# What a Minibinder Needs Against a Limonene-1,2-Epoxide Hydrolase Domain Protein

The target is a limonene-1,2-epoxide hydrolase domain-containing protein from Alphaproteobacteria.

Target sequence: MSGALEEVLSFFGEWGLAKADMIEAMRRRFTDQTVWENVGIATTVGFGQAMVFLEGFSAQYPFERGEVIVHHAAVIGNVVLTERTDIFYDAADKAIATIRLMGIFEMDGPKILAWRDYFDTKAGF

Starting binder, 67 residues: SLNFEEAIQIVMIIAAKLNDEQLEQSLTRVREFLEKEKYPKEDIDEFFEKIREKLKAAGLEHIKFDQ

This is the structural model for those sequences.
Amino acid sequence: MSGALEEVLSFFGEWGLAKADMIEAMRRRFTDQTVWENVGIATTVGFGQAMVFLEGFSAQYPFERGEVIVHHAAVIGNVVLTERTDIFYDAADKAIATIRLMGIFEMDGPKILAWRDYFDTKAGF
Amino acid sequence: SLNFEEAIQIVMIIAAKLNDEQLEQSLTRVREFLEKEKYPKEDIDEFFEKIREKLKAAGLEHIKFDQ
Repeated sequence: MSGALEEVLSFFGEWGLAKADMIEAMRRRFTDQTVWENVGIATTVGFGQAMVFLEGFSAQYPFERGEVIVHHAAVIGNVVLTERTDIFYDAADKAIATIRLMGIFEMDGPKILAWRDYFDTKAGF
Repeated sequence: SLNFEEAIQIVMIIAAKLNDEQLEQSLTRVREFLEKEKYPKEDIDEFFEKIREKLKAAGLEHIKFDQ
């Protein structure tokens, strides 16, 4: 298994848990230069900006935990491509946001250099 | 360190998608995050003063986040 693929799958395993786990998973992998793009919405640079964006999303969709369903993944060197469904659940375990998306990761070992998610912006955010 | 001018732009993008209560909650949580990350109080206060200026310019001066 490619090291970059293993790192991304490990990230999703942590990110797709409680909100606190999602935040910590990002803290450990984002650098000050990490570009996180929610295509059509916003681009953030670094962990701090990413958290500002996430807090806005969580104000719109007050979730307690996530779930990441990876349908397909491919890897070329340090680049990982994913087709997935991200689901966000409230305190009553009700799905309050469901996003089908294609994502790309550019990796440097366990660190995320860039993360771009492509999704239909009419579907929720 | 956090680039405050870029972070303000992100706040304003998000604000366009939120109702008043959601925006107030989001700004409160951003302050809590910055405090937890141990940013200097003076920098946090300056950040939110600039946010208030942007909200006023956008017709959102009624938004409450400094309580």

No laboratory measurement stands behind what follows: the structures and the effects on binding are all computational predictions.

## The N-terminal loop and the start of helix 1

The starting design is our first parent, the name used here for the best design so far. What happens if its loop residue 3 gains a negative charge, asparagine 3 to aspartate? The mutant is predicted to weaken binding, so the parent stays. In the parent, the binder's Asn3 only grazes the target's Gln49. For the mutant, the model offers no reliable placement, so there are no new contacts to read and the cause stays open.

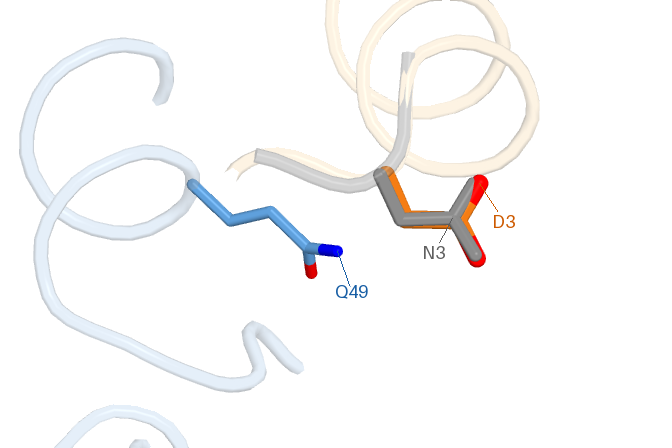
Asparagine 3 to aspartate near the target's Gln49, with the old side chain in gray, the new one in orange and the target's residues in blue. Here and below, any dashes link polar atoms that lie close in one sampled model; the text goes by what most predictions agree on, which may be fewer bonds.

What if two neighbors change together, leucine 2 to methionine in the loop and glutamate 6 to threonine on helix 1? This mutant comes out ahead in the prediction and becomes the new parent. Met2 still rests on the target's Gly48 and Gln49, as Leu2 did. Glu6 had a hydrogen bond to Gln49, while Thr6 packs against that residue instead. The backbone of Asn3 now hydrogen-bonds to Gln49, and the binder's Val30 loses its packing on the target's Val52. The losses and gains are mixed, and the two edits cannot be credited separately.

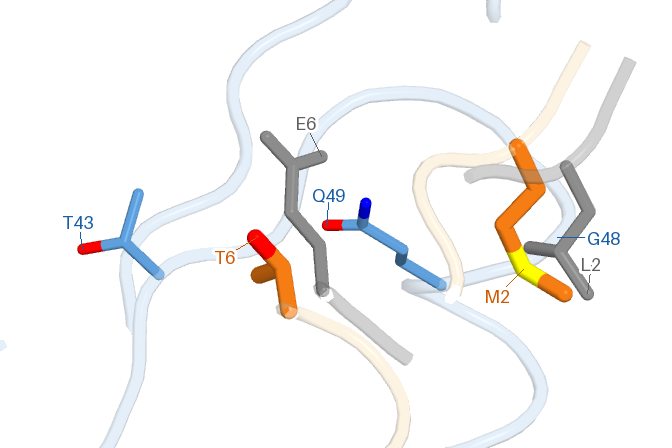
Leucine 2 to methionine and glutamate 6 to threonine, with the target's Thr43, Gly48 and Gln49.

## Helix 2 beside Lys19 and Glu55

Can helix 2 take threonine 28 to isoleucine together with arginine 29 to lysine? The calculation disfavors the pair, and the parent is kept. Residue 28 has no steady contact with the target before or after. Arg29 packs on the target's Glu55 and forms a salt bridge with it, despite the like charge of Lys19 close by. Lys29 keeps the packing but not the salt bridge. That loss may explain the result, but which edit is responsible?

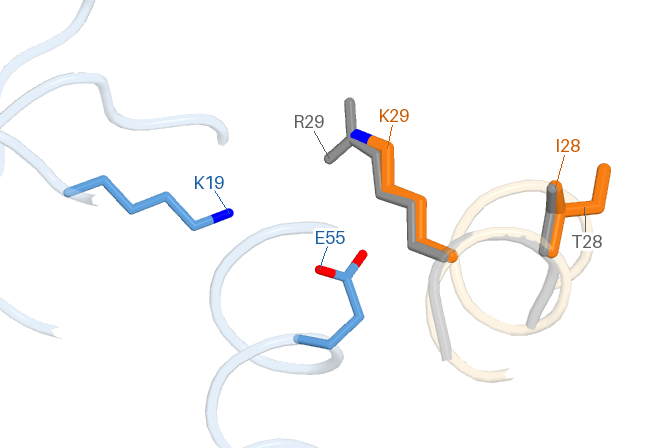
Arginine 29 to lysine and threonine 28 to isoleucine, with the target's Lys19 and Glu55.

Suppose only arginine 29 to lysine is made. This mutant also scores below the parent, which again stays. The contacts change just as before: packing on Glu55 survives and the salt bridge goes. So the lysine edit is enough by itself to lower the prediction. Both side chains are positive, so charge alone does not settle the matter; the lost salt bridge is the likeliest reason.

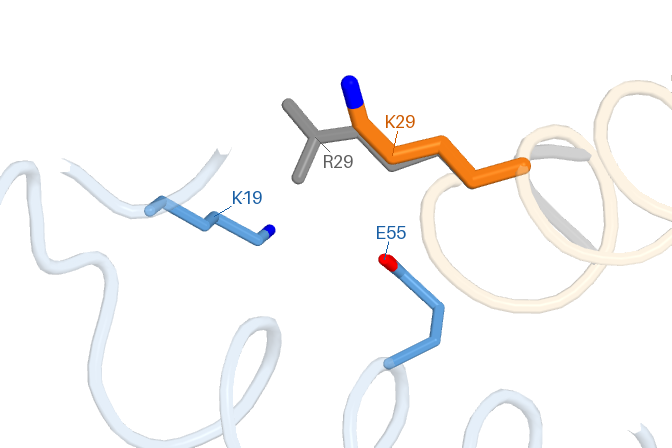
Arginine 29 to lysine alone, with the target's Lys19 and Glu55.

## The N-terminal loop once more

The parent now carries Met2 and Thr6. Does asparagine 3 to aspartate fare the same here as it did in the starting design? No: this time the mutant is predicted to strengthen binding, and it becomes the parent. The listed contact is identical before and after, a hydrogen bond from the backbone of residue 3 to the target's Gln49, so contacts do not explain the gain. One possible reason is that Glu6 has gone, leaving the new negative charge with one fewer acidic neighbor.

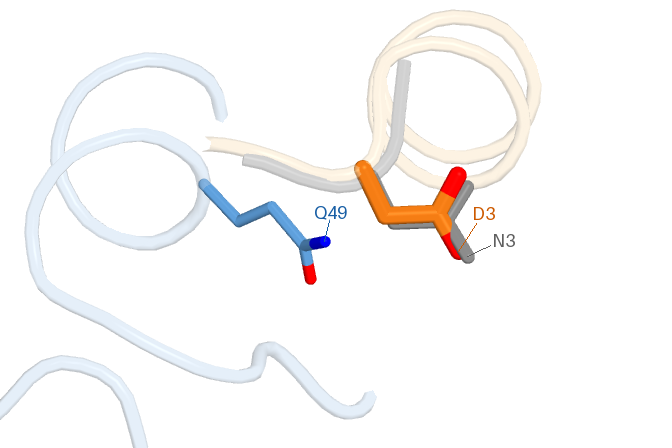
Asparagine 3 to aspartate in the newer parent, with the target's Gln49.

## The far part of helix 2 and the edge of helix 1

Further along helix 2, is any greasy side chain good enough, say phenylalanine 33 to isoleucine? The mutant falls far below the parent, which is retained. Phe33 packs on the target's Phe47, Gly48 and Met51. With Ile33, the model no longer places the binder with confidence. Isoleucine is greasy too, but smaller and without an aromatic ring, so it probably fills this patch less well.

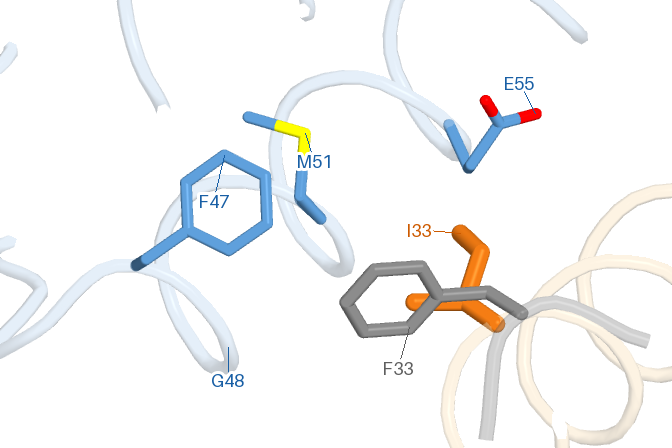
Phenylalanine 33 to isoleucine, with the target's Phe47, Gly48, Met51 and Glu55.

What if two charged residues are replaced at once, lysine 17 to glutamine near the end of helix 1 and glutamate 37 to histidine on helix 2? Binding is predicted to weaken greatly, and the parent remains. Lys17 packs on the target's Phe125, and Glu37 forms a salt bridge with the target's Arg27. No dependable pose emerges for the mutant. Histidine cannot supply glutamate's negative charge, which may matter opposite Arg27, but the two edits are not separated.

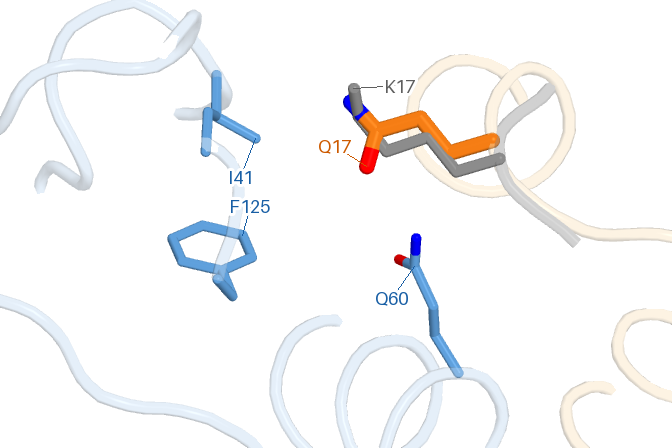
Lysine 17 to glutamine, with the target's Ile41, Gln60 and Phe125.

## The face of helix 1

Would helix 1 do better with two valines, threonine 6 to valine and isoleucine 13 to valine? The prediction puts this mutant behind, and the parent holds its place. Val6 packs on the target's Gln49 just as Thr6 did, and residue 13 makes only slight contact with the target's Ile41 in both versions. The contacts therefore give no explanation, and neither edit can be singled out.

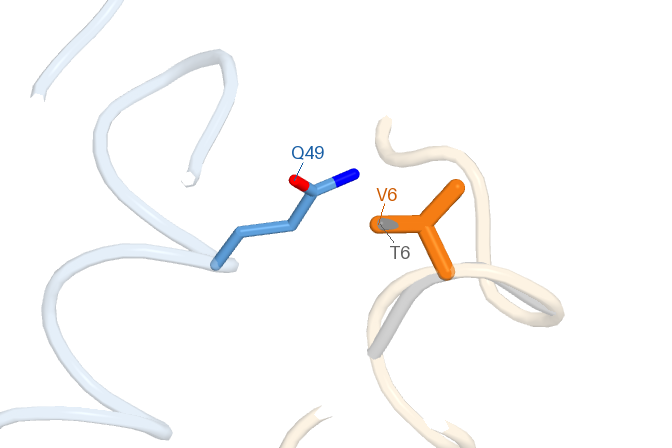
Threonine 6 to valine, with the target's Gln49.

If an aromatic ring suits position 33, does one suit helix 1 as well, with isoleucine 10 to tyrosine? The calculation strongly disfavors it, and the parent is unchanged. Ile10 packs on four target residues: Thr44, Gln49, Val52 and Phe53. The mutant has no trustworthy pose. Tyrosine is larger and carries a polar hydroxyl, so it likely fits poorly where a compact, greasy side chain was already well surrounded.

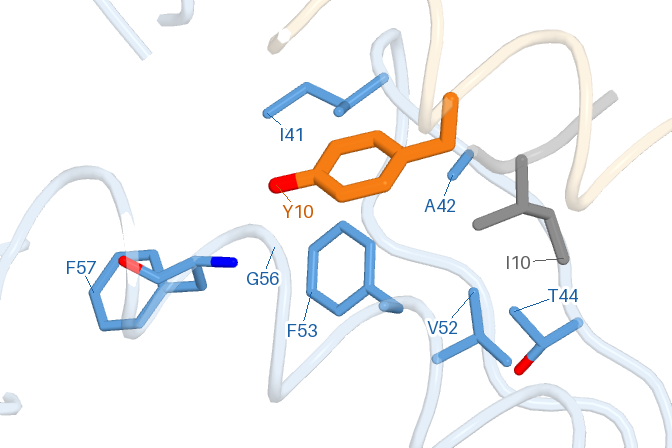
Isoleucine 10 to tyrosine, with the target's Ile41, Ala42, Thr44, Val52, Phe53, Gly56 and Phe57.

## The middle of helix 2

What follows from serine 26 to tyrosine on helix 2, paired with glutamate 46 to lysine on helix 3? This mutant scores far above its parent and takes its place. Ser26 is small and only brushes the target's Glu55, Gly56 and Ala59. Tyr26 packs on all three, and its side chain hydrogen-bonds to the backbone of the target's Val52. Residue 46 has no steady target contact in either version. Some packing disappears: Lys17 on Phe125, Gln22 on Ala59 and Arg29 on Glu55. The larger aromatic side chain probably accounts for much of the gain, though the lysine was never tried apart from it.

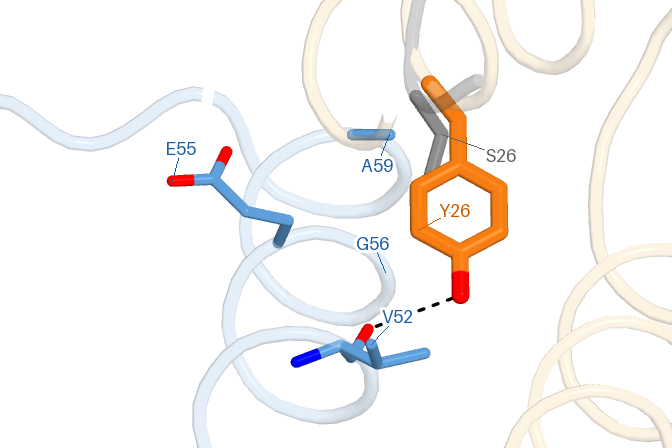
Serine 26 to tyrosine, with the target's Val52, Glu55, Gly56 and Ala59.

## The turn between helices 1 and 2

Can the turn carry a positive charge, leucine 18 to arginine, while helix 2 takes glutamate 37 to asparagine? The mutant comes out far behind in the prediction, and the parent stays. Leu18 packs on the target's Ala59 and Gln60, while Glu37 holds its salt bridge with Arg27. No confident arrangement is found for the mutant. Asparagine has no charge to offer Arg27, and arginine is long and charged where leucine was greasy; either could be at fault.

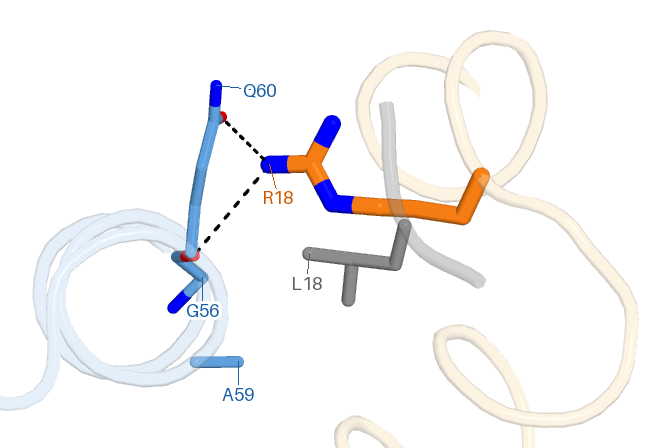
Leucine 18 to arginine, with the target's Gly56, Ala59 and Gln60.

Perhaps gentler chemistry would pass: leucine 18 to tryptophan, which stays greasy, and glutamate 37 to aspartate, which stays negative? Again binding is predicted to weaken greatly, and the parent is kept. The same contacts are at stake, on Ala59 and Gln60 and with Arg27, and again the mutant's pose is unreliable. Size is a plausible reason, since tryptophan is much bulkier than leucine and aspartate is shorter than glutamate. The pair leaves the blame undivided.

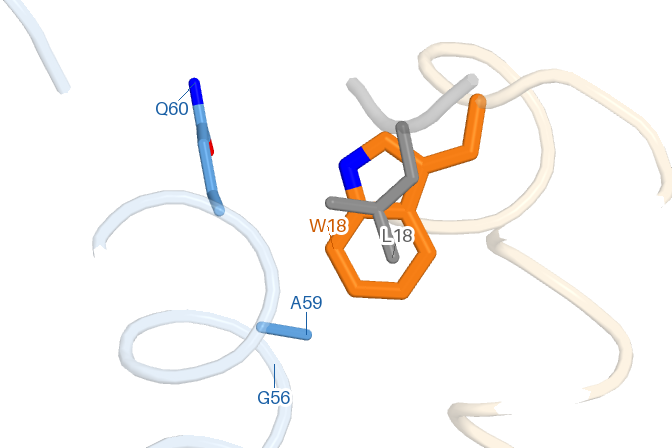
Leucine 18 to tryptophan, with the target's Gly56, Ala59 and Gln60.

## Across both helices

What if an aromatic ring is added on helix 1 and another removed from helix 2, lysine 17 to phenylalanine with tyrosine 26 to glycine? The mutant lands far below the parent, which survives. Phe17 does pack on the target's Phe125, where Lys17 made only light contact. Gly26, however, barely meets Glu55 and Ala59, and the hydrogen bond to Val52 is gone. Packing returns for Ile13 on Ile41, Gln22 on Ala59 and Arg29 on Glu55, while Gln22 loses its hydrogen bond to the backbone of Ala59. Glycine has no side chain to replace what Tyr26 did, which probably outweighs the gains.

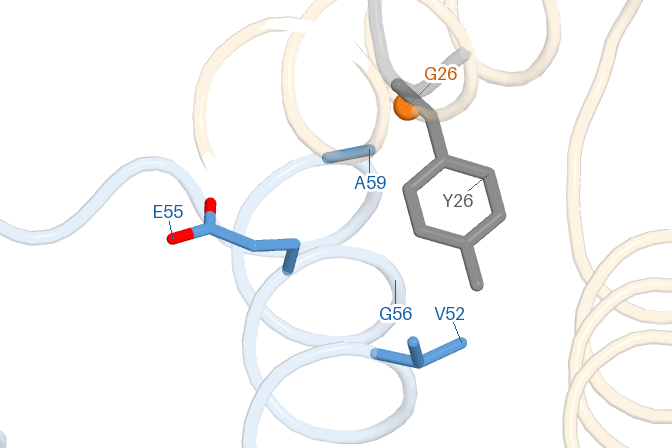
Tyrosine 26 to glycine, with the target's Val52, Glu55, Gly56 and Ala59.

Does helix 2 accept arginine 29 to methionine along with phenylalanine 33 to tyrosine? The calculation disfavors this mutant, and the parent remains. Met29 packs on Glu55, where the parent's Arg29 merely sits near the like-charged Lys19. Tyr33 keeps the contacts of Phe33 with Phe47, Gly48 and Met51. Met2 also gains packing on Val52, but Gln22 loses its hydrogen bond to Ala59. That loss may contribute; otherwise the contacts do not account for the drop.

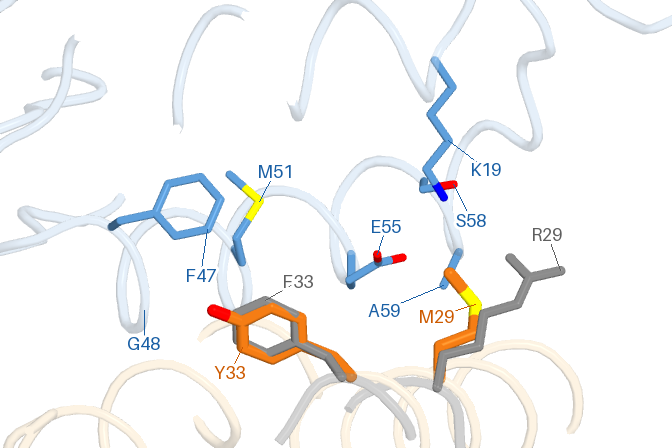
Phenylalanine 33 to tyrosine and arginine 29 to methionine, with target residues including Lys19, Phe47, Gly48, Met51 and Glu55.

How does the design respond to lysine 17 to histidine with glutamate 37 to glycine? It scores below the parent, which is not replaced. His17 packs on the target's Phe125, an improvement on Lys17's light touch. Gly37 has no steady contact, so the salt bridge with Arg27 disappears. Losing that charge pairing is the likelier cause, though the edits were made together.

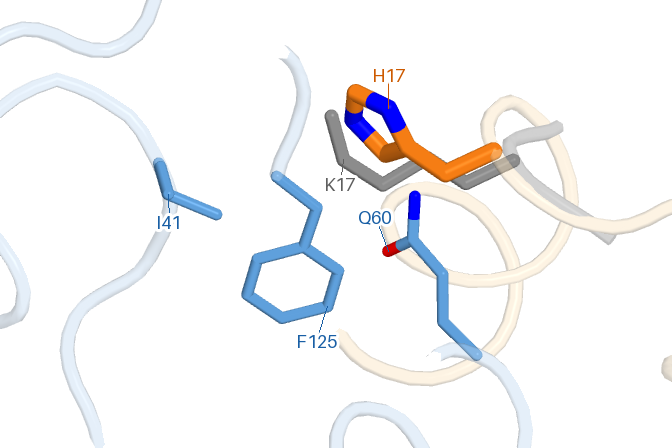
Lysine 17 to histidine, with the target's Ile41, Gln60 and Phe125.

And what of tyrosine 26 to aspartate joined with phenylalanine 33 to tyrosine? This mutant is predicted to bind far more weakly, so the parent stands. Tyr26's packing on Glu55, Gly56 and Ala59 and its hydrogen bond to Val52 are at risk, and the model gives no dependable pose to show what replaces them. Aspartate is small and negative, a doubtful neighbor for the target's Glu55, but Tyr33 may share the blame.

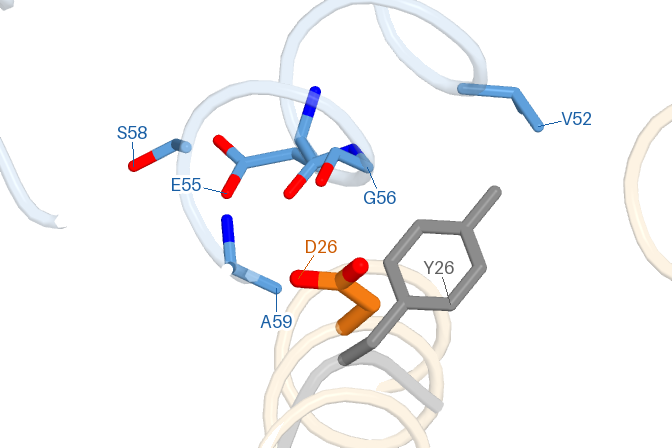
Tyrosine 26 to aspartate, laid onto the earlier design's pose, with the target's Val52, Glu55, Gly56, Ser58 and Ala59.

The last parent is therefore the best design overall, predicted to bind far better than the start. It carries Met2, Asp3, Thr6, Tyr26 and Lys46.

Final design: SMDFETAIQIVMIIAAKLNDEQLEQYLTRVREFLEKEKYPKEDIDKFFEKIREKLKAAGLEHIKFDQ

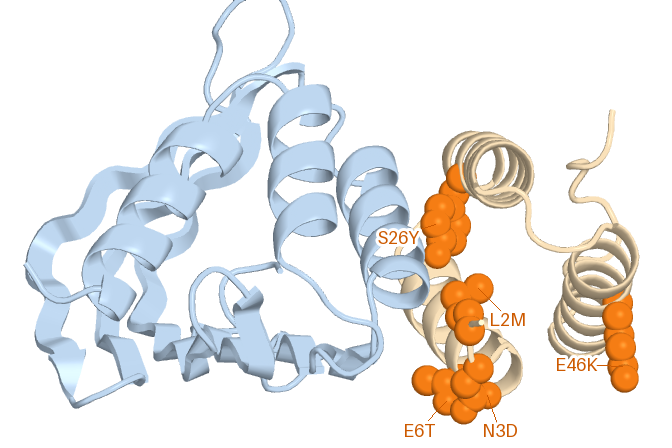
The whole final complex, with the target in pale blue, the binder in pale orange and the side chains that differ from the start as orange spheres.

## What this target wants from a binder

The predictions favor a greasy core with well-chosen polar contacts around it. Position 10 wants a compact, greasy side chain: isoleucine serves, and tyrosine alone is heavily penalized. Position 33 wants phenylalanine. Isoleucine alone is much worse, and tyrosine appears only in losing pairs, even when it keeps the same contacts.

Position 26 favors tyrosine, which reaches Glu55, Gly56, Ala59 and the backbone of Val52. Serine, glycine and aspartate all rank far lower, though always with a second edit alongside. At position 18, leucine is the safe choice; arginine and tryptophan both fail, but each came with a change at 37. Position 37 favors glutamate, facing Arg27: histidine, asparagine, aspartate and glycine all lose, again never tested alone.

At position 29, arginine beats lysine in an earlier parent, and methionine loses in company. Around Gln49, methionine 2 and threonine 6 work as a pair, while aspartate 3 helps only once they are in place. The advice, then, is to avoid bulk at position 10, avoid shrinking the aromatic residues at 26 and 33, and keep the negative charge at 37. An edit that fails in one parent may merit another try after its neighbors change.